# Nanobody mutations against acyl-CoA-binding protein homolog 1

The target was acyl-CoA-binding protein homolog 1, from a family of small helical proteins that carry acyl-CoA esters. The site spanned several helices and their adjoining loops, mixing hydrophobic side chains with lysines.

Target sequence: MTLSFDDAAATVKTLKTSPSNDELLKLYALFKQGTVGDNTTDKPGMFDLKGKAKWSAWDEKKGLAKDDAQKAYVALVEELIAKYGA

Starting nanobody: EVQLVESGGGVVQPGGSLRLSCAASGFPNNNYVMYWYRQAAGIERELIASIASDGTTVYVDSVKGRFTISRDNSENTMYLQMNSLRAEDTGLYYCAAQIMVTIDPESDDDFYYWGQGTLVTVSS

Folding the sequences together gives this model.
């Protein structure tokens, strides 16, 4: 039985090992696409390296329906639980 | 706990060079962005350069071509090579760091870790 979206969001915080930067960005992007939808925000300024990475990851999910993004988020969380333990 | 310790500040003549270092400790991994800021007397602290863990750098125009930011992830140390120094480069130079992405997207923490600063004086 797969986790609900809310349960996945809670459980991912209990991972025993911190995921990689790429994995964290994927989690962030799918969470934002699944809760807010398409990114309609302005691109951060050139000096905001943190904000640009997050913005770009979310922007790449544009067009993915919220329900589909939530399913992808849950799938990624379950993959990370299997990989890192929780 | 996270600590940032700057070193390398001093007094130089115009046209001279200095190399600043920032030793970071207490981060669980290298997934943080590091910054150099400077503050001249009577002016707000200004960002001058940034470097991400993958080596991506950004500079403000006033230092581009004269300053080089670099980073050694194995030593958890950031550097600022300052060449062709000018009187207007005088100020207190701060190292700063910010965690790039957290596991909880709703706790997007813009919290900065700051060093104590190292003084650079450019005068004849």
């Amino acid at each position: 039985m797969t986790l609900s979206f809310d349960d996945a969001a809670a459980t991912v915080k209990t991972l025993k090992t911190s995921p990689s930067n790429d994995e964290l960005l994927k989690l962030y992007a799918l969470f934002k696409q699944g809760t807010v939808g398409d990114n309609t925000t302005d691109k951060p300024g050139m000096f905001d390296l943190k904000g640009k990475a997050k913005w770009s990851a979310w922007d790449e999910k544009k067009g993915l329906a919220k329900d589909d993004a939530q399913k992808a988020y849950v799938a990624l969380v379950e993959e990370l639980i299997a990989k890192y333990g929780a | 706990e996270v600590q940032l310790v700057e070193s390398g500040g001093g007094v130089v003549q115009p046209g001279g060079s200095l190399r600043l270092s920032c030793a970071a400790s207490g981060f669980p991994n290298n997934n943080y962005v590091m910054y150099w800021y400077r503050q001249a007397a009577g002016i707000e602290r200004e960002l001058i350069a940034s470097i991400a863990s993958d080596g991506t750098t950004v500079y403000v125009d006033s230092v581009k071509g004269r300053f080089t930011i670099s980073r050694d992830n194995s030593e958890n140390t950031m550097y600022l090579q300052m060449n062709s120094l000018r009187a207007e480069d005088t100020g207190l130079y701060y190292c700063a760091a910010q965690i790039m992405v957290t596991i909880d997207p709703e706790s997007d923490d813009d919290f900065y870790y700051w060093g104590q600063g190292t003084l650079v004086t450019v005068s004849s």

Every structure and effect on binding below was computed, not measured. Numbering runs sequentially along each chain and follows no antibody scheme. Each mutant was made from the working design, meaning the best one up to that point.

## Q to W at position 98 and E to M at position 106

In CDR3, Q98 lay against target K50, and E106 against target F31. Taken together, the mutations were predicted to strongly disfavor binding, and no reliable complex emerged. Tryptophan may have been too bulky beside the lysine, but neither change was tested alone.

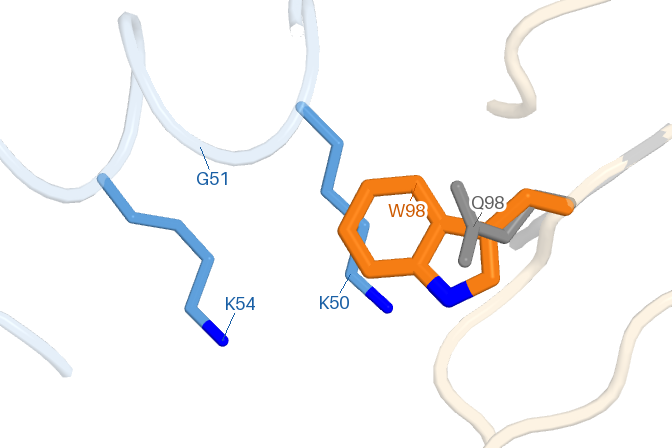
Q to W at position 98, overlaid on the earlier pose, with the old side chain gray, the new one orange and target K50, G51 and K54 blue. Only one of the repeated predictions is pictured each time, with dashes for its possible hydrogen bonds; the text goes by what most predictions agree on, which may be fewer bonds.

## P to Y at position 105

P105 in CDR3 rested on the target's aromatic Y28 and F31. The tyrosine form performed worse than the working design in the prediction and could not be placed with confidence. Proline probably supplied a compact shape and a backbone constraint that tyrosine lacked.

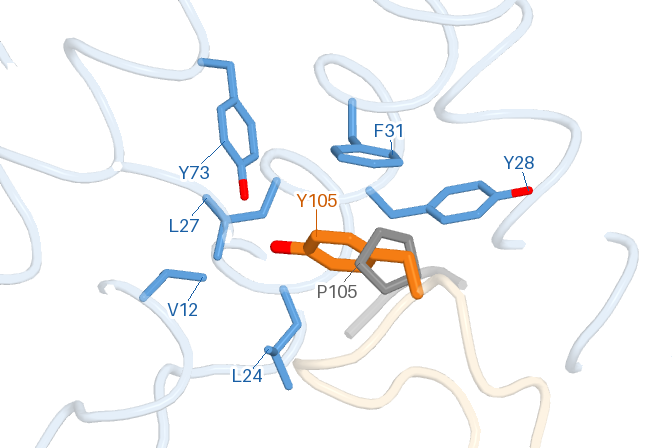
P to Y at position 105, near target L27, Y28 and F31.

## V to W at position 33 and P to F at position 105

V33 in CDR1 touched target L49 and K50, while the binder's P105 met target Y28 and F31. This mutant was predicted to bind far worse. Its pose was uncertain, though either large ring could have crowded a spot suited to a small residue.

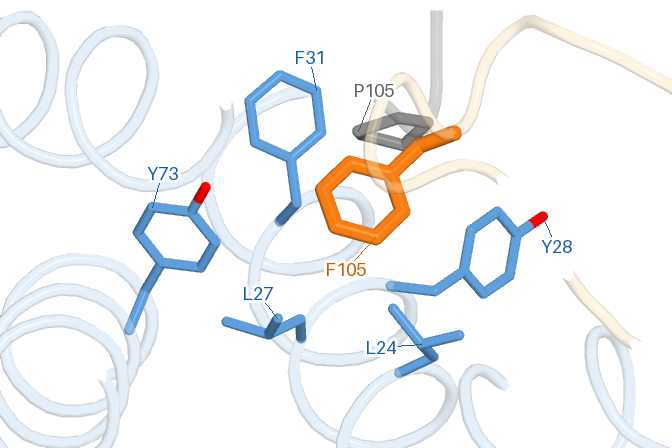
P to F at position 105, near target L27, Y28 and F31.

## V to I at position 58

V58 in CDR2 sat against target M46, F47 and L49. On its own, isoleucine appeared to disfavor binding in the model. There was no dependable pose to explain why, but the patch may have been sensitive to even one extra carbon.

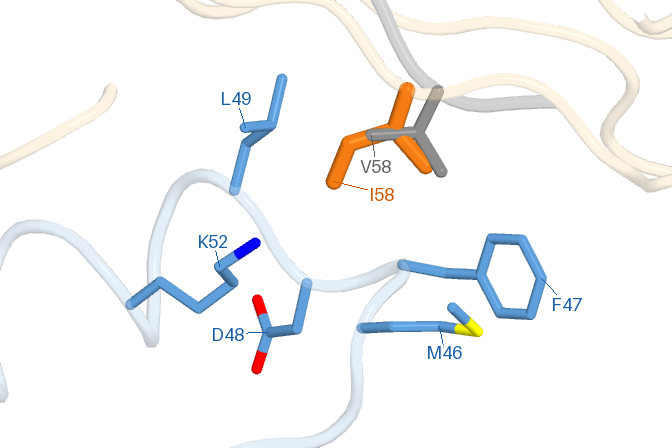
V to I at position 58, beside target M46, F47 and L49.

## M to L at position 100

M100 in CDR3 only grazed target N21, L49, K50, A53 and K54. The leucine form was predicted to perform better and became the working design. L100 packed against target N21 and K50, and binder S53 gained a hydrogen bond to that same asparagine. A less flexible hydrophobic side chain probably seated the loop better.

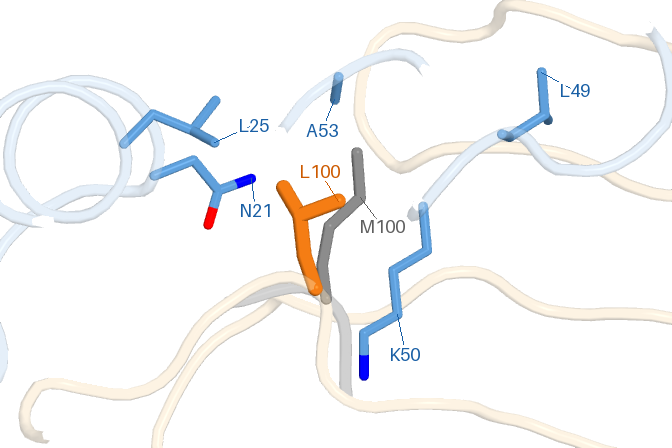
M to L at position 100, among target N21, L49 and K50.

## Y to D at position 59 and D to F at position 104

Y59 in CDR2 brushed target F47, and D104 in CDR3 packed against target K13 and formed a salt bridge with it. Predicted binding was much worse, with no trustworthy pose. Losing the charge pair was a plausible cause, although replacing the tyrosine could also have unsettled CDR2.

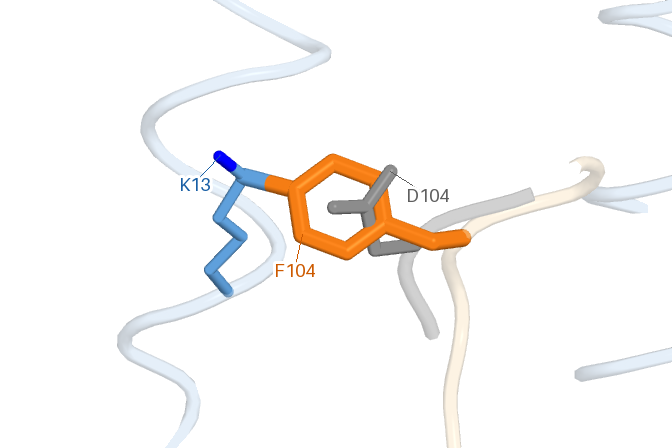
D to F at position 104, beside target K13.

## A to L at position 52

A52 in CDR2 scarcely reached target L49. Taken alone, leucine was predicted to favor binding, and it was carried forward. The longer side chain packed against target L49, probably filling a hydrophobic gap. Elsewhere, binder N29 gained a hydrogen bond to the target's P19 backbone, binder N31 met target L24, and binder D110 regained its starting salt bridge to target K50. Framework L47 lost contact with target F47.

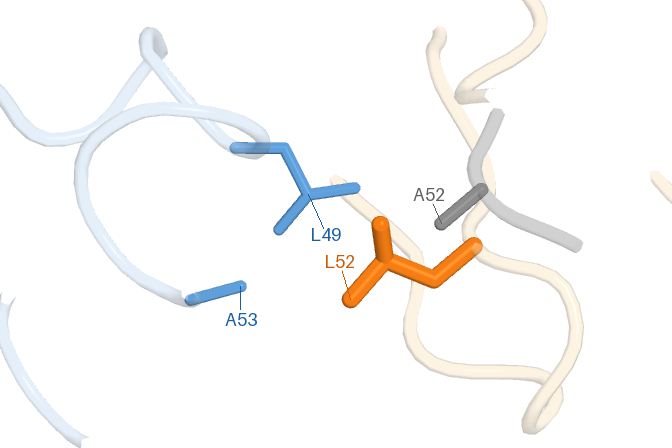
A to L at position 52, beside target L49 and A53.

## L to F at position 52 and Q to Y at position 98

The binder's new L52 contacted target L49, and its Q98 contacted target K50. The doubly aromatic form performed far worse in the model and gave no convincing complex. Both mutants with a ring at position 98 fared badly, which suggested crowding, but each carried a second mutation.

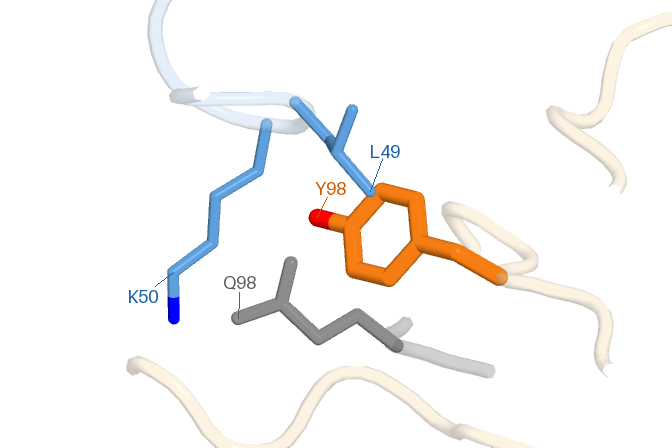
Q to Y at position 98, near target L49 and K50.

## P to L at position 105

The binder's P105 still lay against target Y28 and F31. The leucine mutant was predicted to bind worse. Leucine reached both rings, but binder V101 lost its contact with target Y28. As with the aromatic replacements, the likely problem was a loop shape that depended on proline.

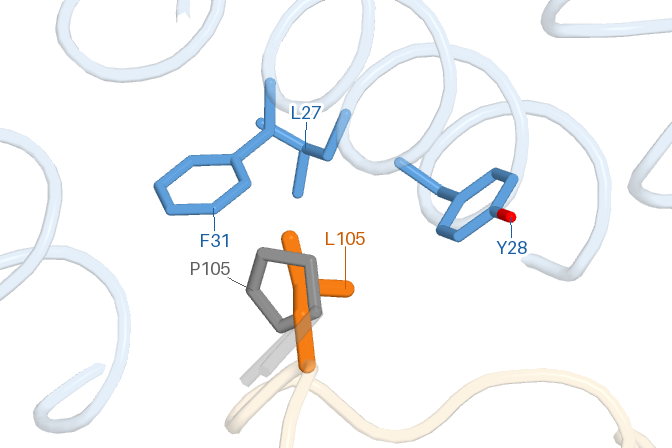
P to L at position 105, against target L27, Y28 and F31.

## T to S at position 57 and D to N at position 110

T57 in CDR2 had no consistent target contact, while D110 in CDR3 formed a salt bridge with target K50. Together, the mutations appeared to favor binding in the prediction, and both joined the working design. S57 just brushed target L49, and N110 hydrogen-bonded to target K50. With binder D108 and D109 nearby, a neutral partner may have suited that lysine better than another negative charge, but the gain could not be assigned to either mutation.

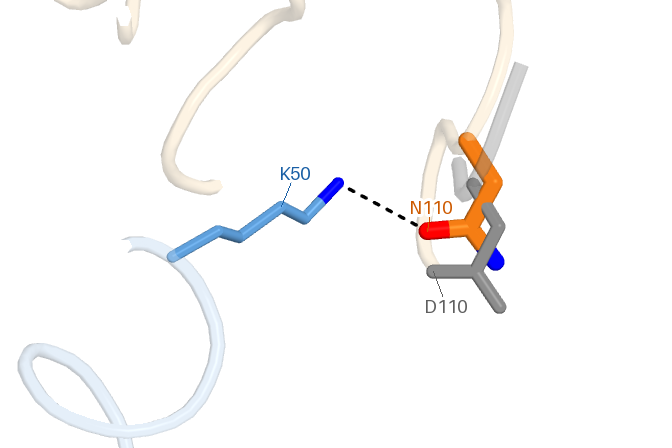
D to N at position 110, beside target K50.

## V to H at position 101

V101 in CDR3 nestled among target L24, L25 and Y28. The histidine form was computed to perform far worse than the working design. H101 hydrogen-bonded to target N21 and touched L24, L25 and K54, but no longer Y28. CDR1 also lost contacts with target S18, P19 and L24. A larger, polar ring was probably a poor match for this hydrophobic patch.

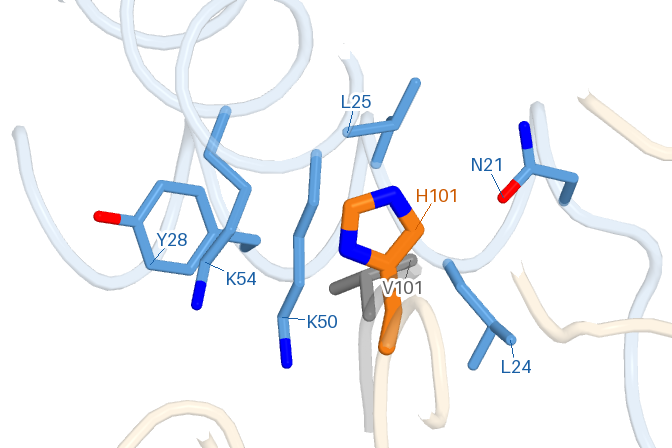
V to H at position 101, among target N21, L24, L25, Y28 and K54.

## N to T at position 31

N31 in CDR1 leaned on target L24. The threonine mutant was predicted to bind worse. T31 kept that contact and added one with target N21, so the contacts did not explain the drop.

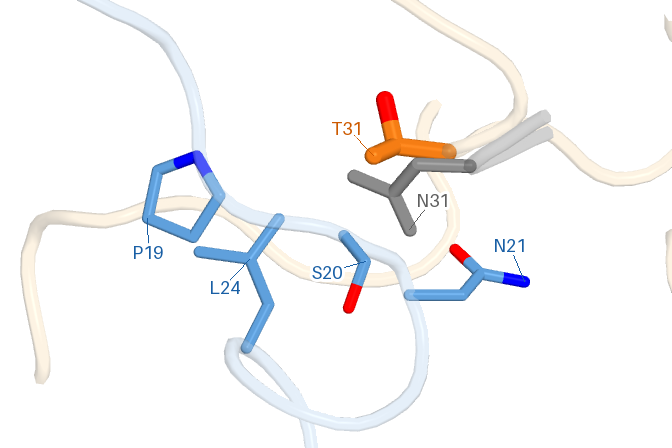
N to T at position 31, near target N21 and L24.

## L to M at position 100 and I to V at position 103

In CDR3, L100 touched target K50, and I103 sat among target V12, K13, P19 and L24. As a pair, the mutations were predicted to disfavor binding. Both positions kept their partners, binder D109 gained salt bridges to target K50 and K54, and binder N31 reached target N21. However, CDR1 lost contacts with target S18 and P19. Undoing the helpful leucine may have been enough to explain the result.

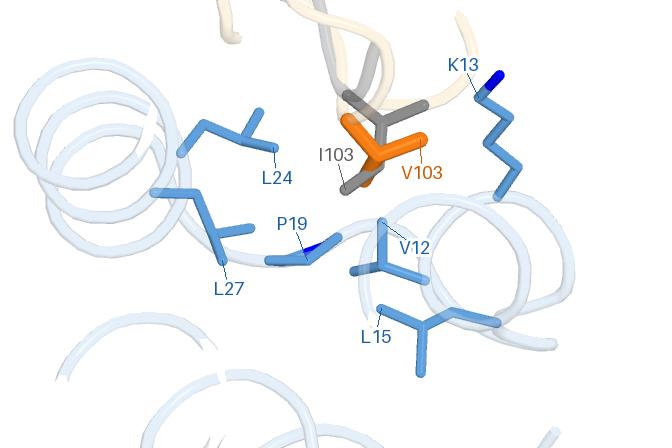
I to V at position 103, among target V12, K13, P19 and L24.

## V to Y at position 33

In the working design, V33 packed against target K50. The tyrosine form performed much worse in the prediction, and its placement was unresolved. Together with the earlier tryptophan mutant, this suggested little room for an aromatic ring here.

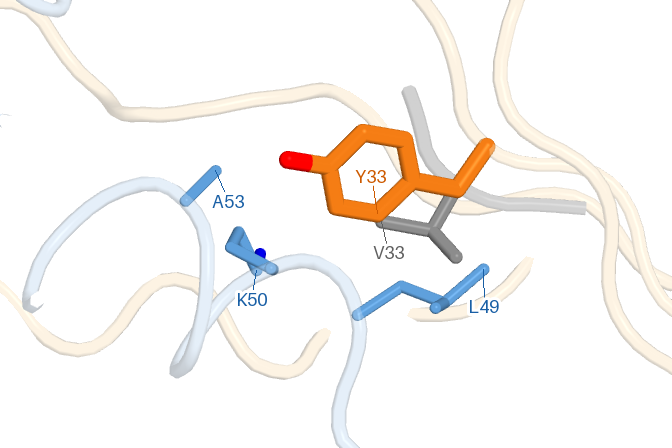
V to Y at position 33, near target L49, K50 and A53.

## S to V at position 50 and I to F at position 51

In CDR2, S50 skimmed target F47 and L49, and I51 made only glancing contact with that leucine. This mutant was expected to bind far worse, and no clear pose was found. Since neither original residue offered much contact, the mutations may have distorted CDR2 itself.

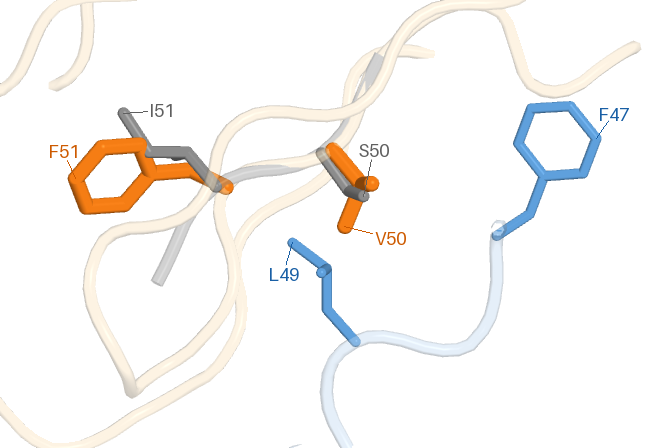
S to V at position 50 and I to F at position 51, overlaid on the earlier pose near target F47 and L49.

## L to A at position 52 and I to V at position 103

Binder L52 rested on target L49, and binder I103 on target V12, K13, P19 and L24. Shortening both appeared to disfavor binding in the model. V103 kept the same partners, but A52 hardly reached target L49, and binder V58 lost it too. CDR1 traded contacts with target S18 and P19 for N21 and L49. The result fitted the earlier benefit of L52, leaving valine's own effect unknown.

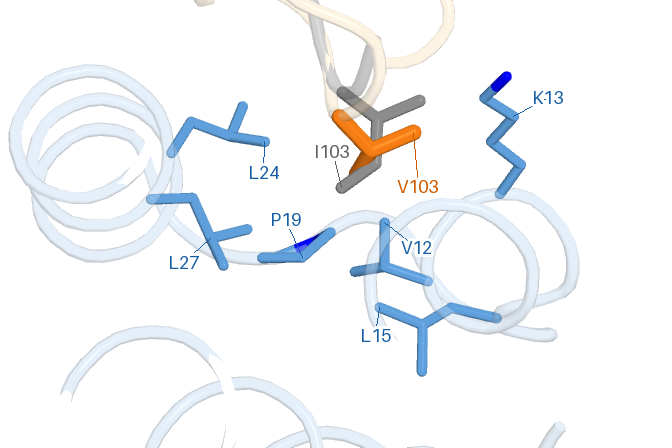
I to V at position 103, near target V12, K13, P19 and L24.

## V to P at position 58 and L to M at position 100

Binder V58 contacted target F47 and L49, and binder L100 contacted target K50. This form was predicted to perform far worse than the working design. Both replacements kept those contacts, but CDR1 lost contacts with target S18, P19 and L24 while gaining N21 and L49. Proline may have strained the CDR2 backbone, adding to the cost of losing leucine.

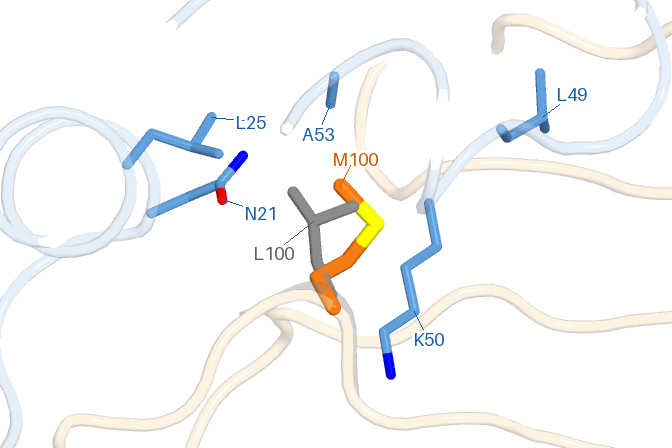
L to M at position 100, near target N21, L49 and K50.

## L to I at position 100 and D to Y at position 108

In CDR3, L100 lay against target K50, and D108 formed salt bridges with target K50 and K54. The mutant's modelled binding was worse. I100 only grazed the target and Y108 made no steady contact, although binder N31, V33 and V101 gained some packing. The lost charge pairing, isoleucine's different branching, or both could have been responsible.

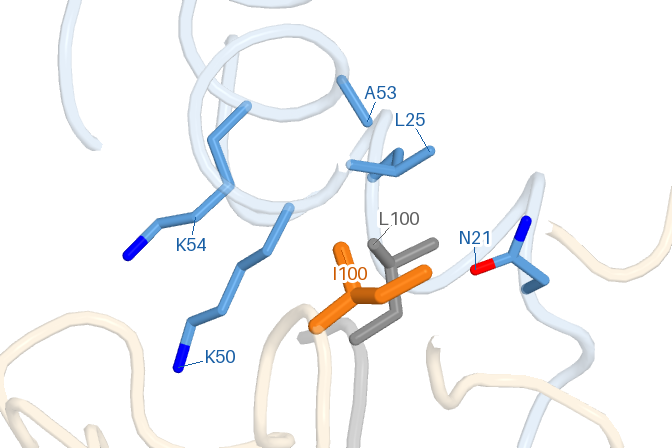
L to I at position 100, near target N21, K50 and K54.

## S to D at position 50

The binder's S50 lay just within reach of target F47 and L49. Taken on its own, aspartate was predicted to be about neutral for binding, and it was not kept. D50 packed against target L49, and framework L47 regained target F47. The cost of placing a charge beside hydrophobic residues may have offset the added contact.

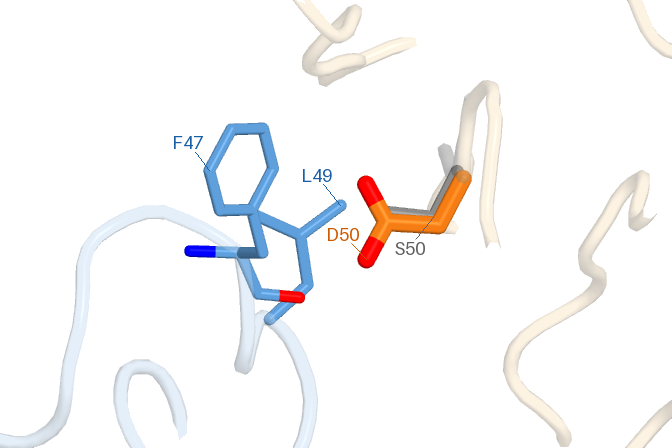
S to D at position 50, beside target F47 and L49.

## What this target wants from a binder

The best design carried M to L at position 100, A to L at position 52, T to S at position 57 and D to N at position 110. It was predicted to bind far better than the start, with a confidently modelled interface.

Final nanobody: EVQLVESGGGVVQPGGSLRLSCAASGFPNNNYVMYWYRQAAGIERELIASILSDGTSVYVDSVKGRFTISRDNSENTMYLQMNSLRAEDTGLYYCAAQILVTIDPESDDNFYYWGQGTLVTVSS

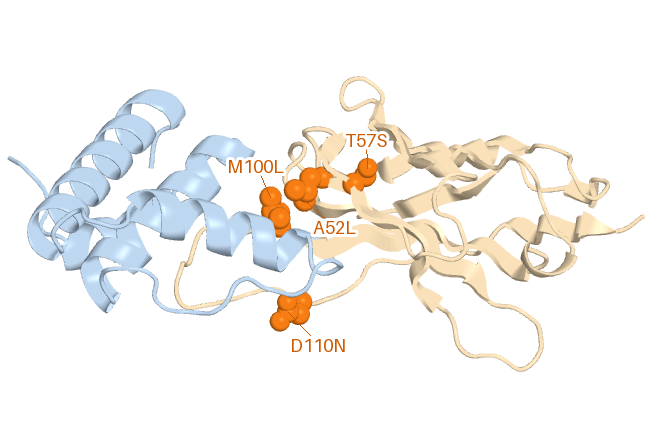
The final complex, with the target pale blue, the binder pale orange and the side chains changed from the start as orange spheres.

The predictions favored an interface carried mainly by CDR3, with compact hydrophobic residues against the target's helices. Binder V101 met target L24, L25 and Y28, binder I103 filled the patch around target V12 and P19, and binder P105 rested on target F31. Leucine was the preferred residue at position 100, beside target K50.

The target's lysines were matched by acidic or polar partners: binder D104 for target K13, and binder D108 for target K50 and K54. Binder Q98, N110 and the backbone of I99 and D109 also surrounded target K50. Outside CDR3, the predictions favored binder L52 and V58 on the target's F47 and L49 patch, a small valine at position 33 and asparagine at position 31. Binder P28 and N29 held the target loop at S18 and P19.

The predictions argued against aromatic rings at binder positions 33 and 105, histidine at 101, and even modest changes to V58 or P105. Rings at position 98 and removal of D104 or D108 also looked unfavorable, though that evidence came only from double mutants. Extra contacts alone did not reliably improve predicted binding.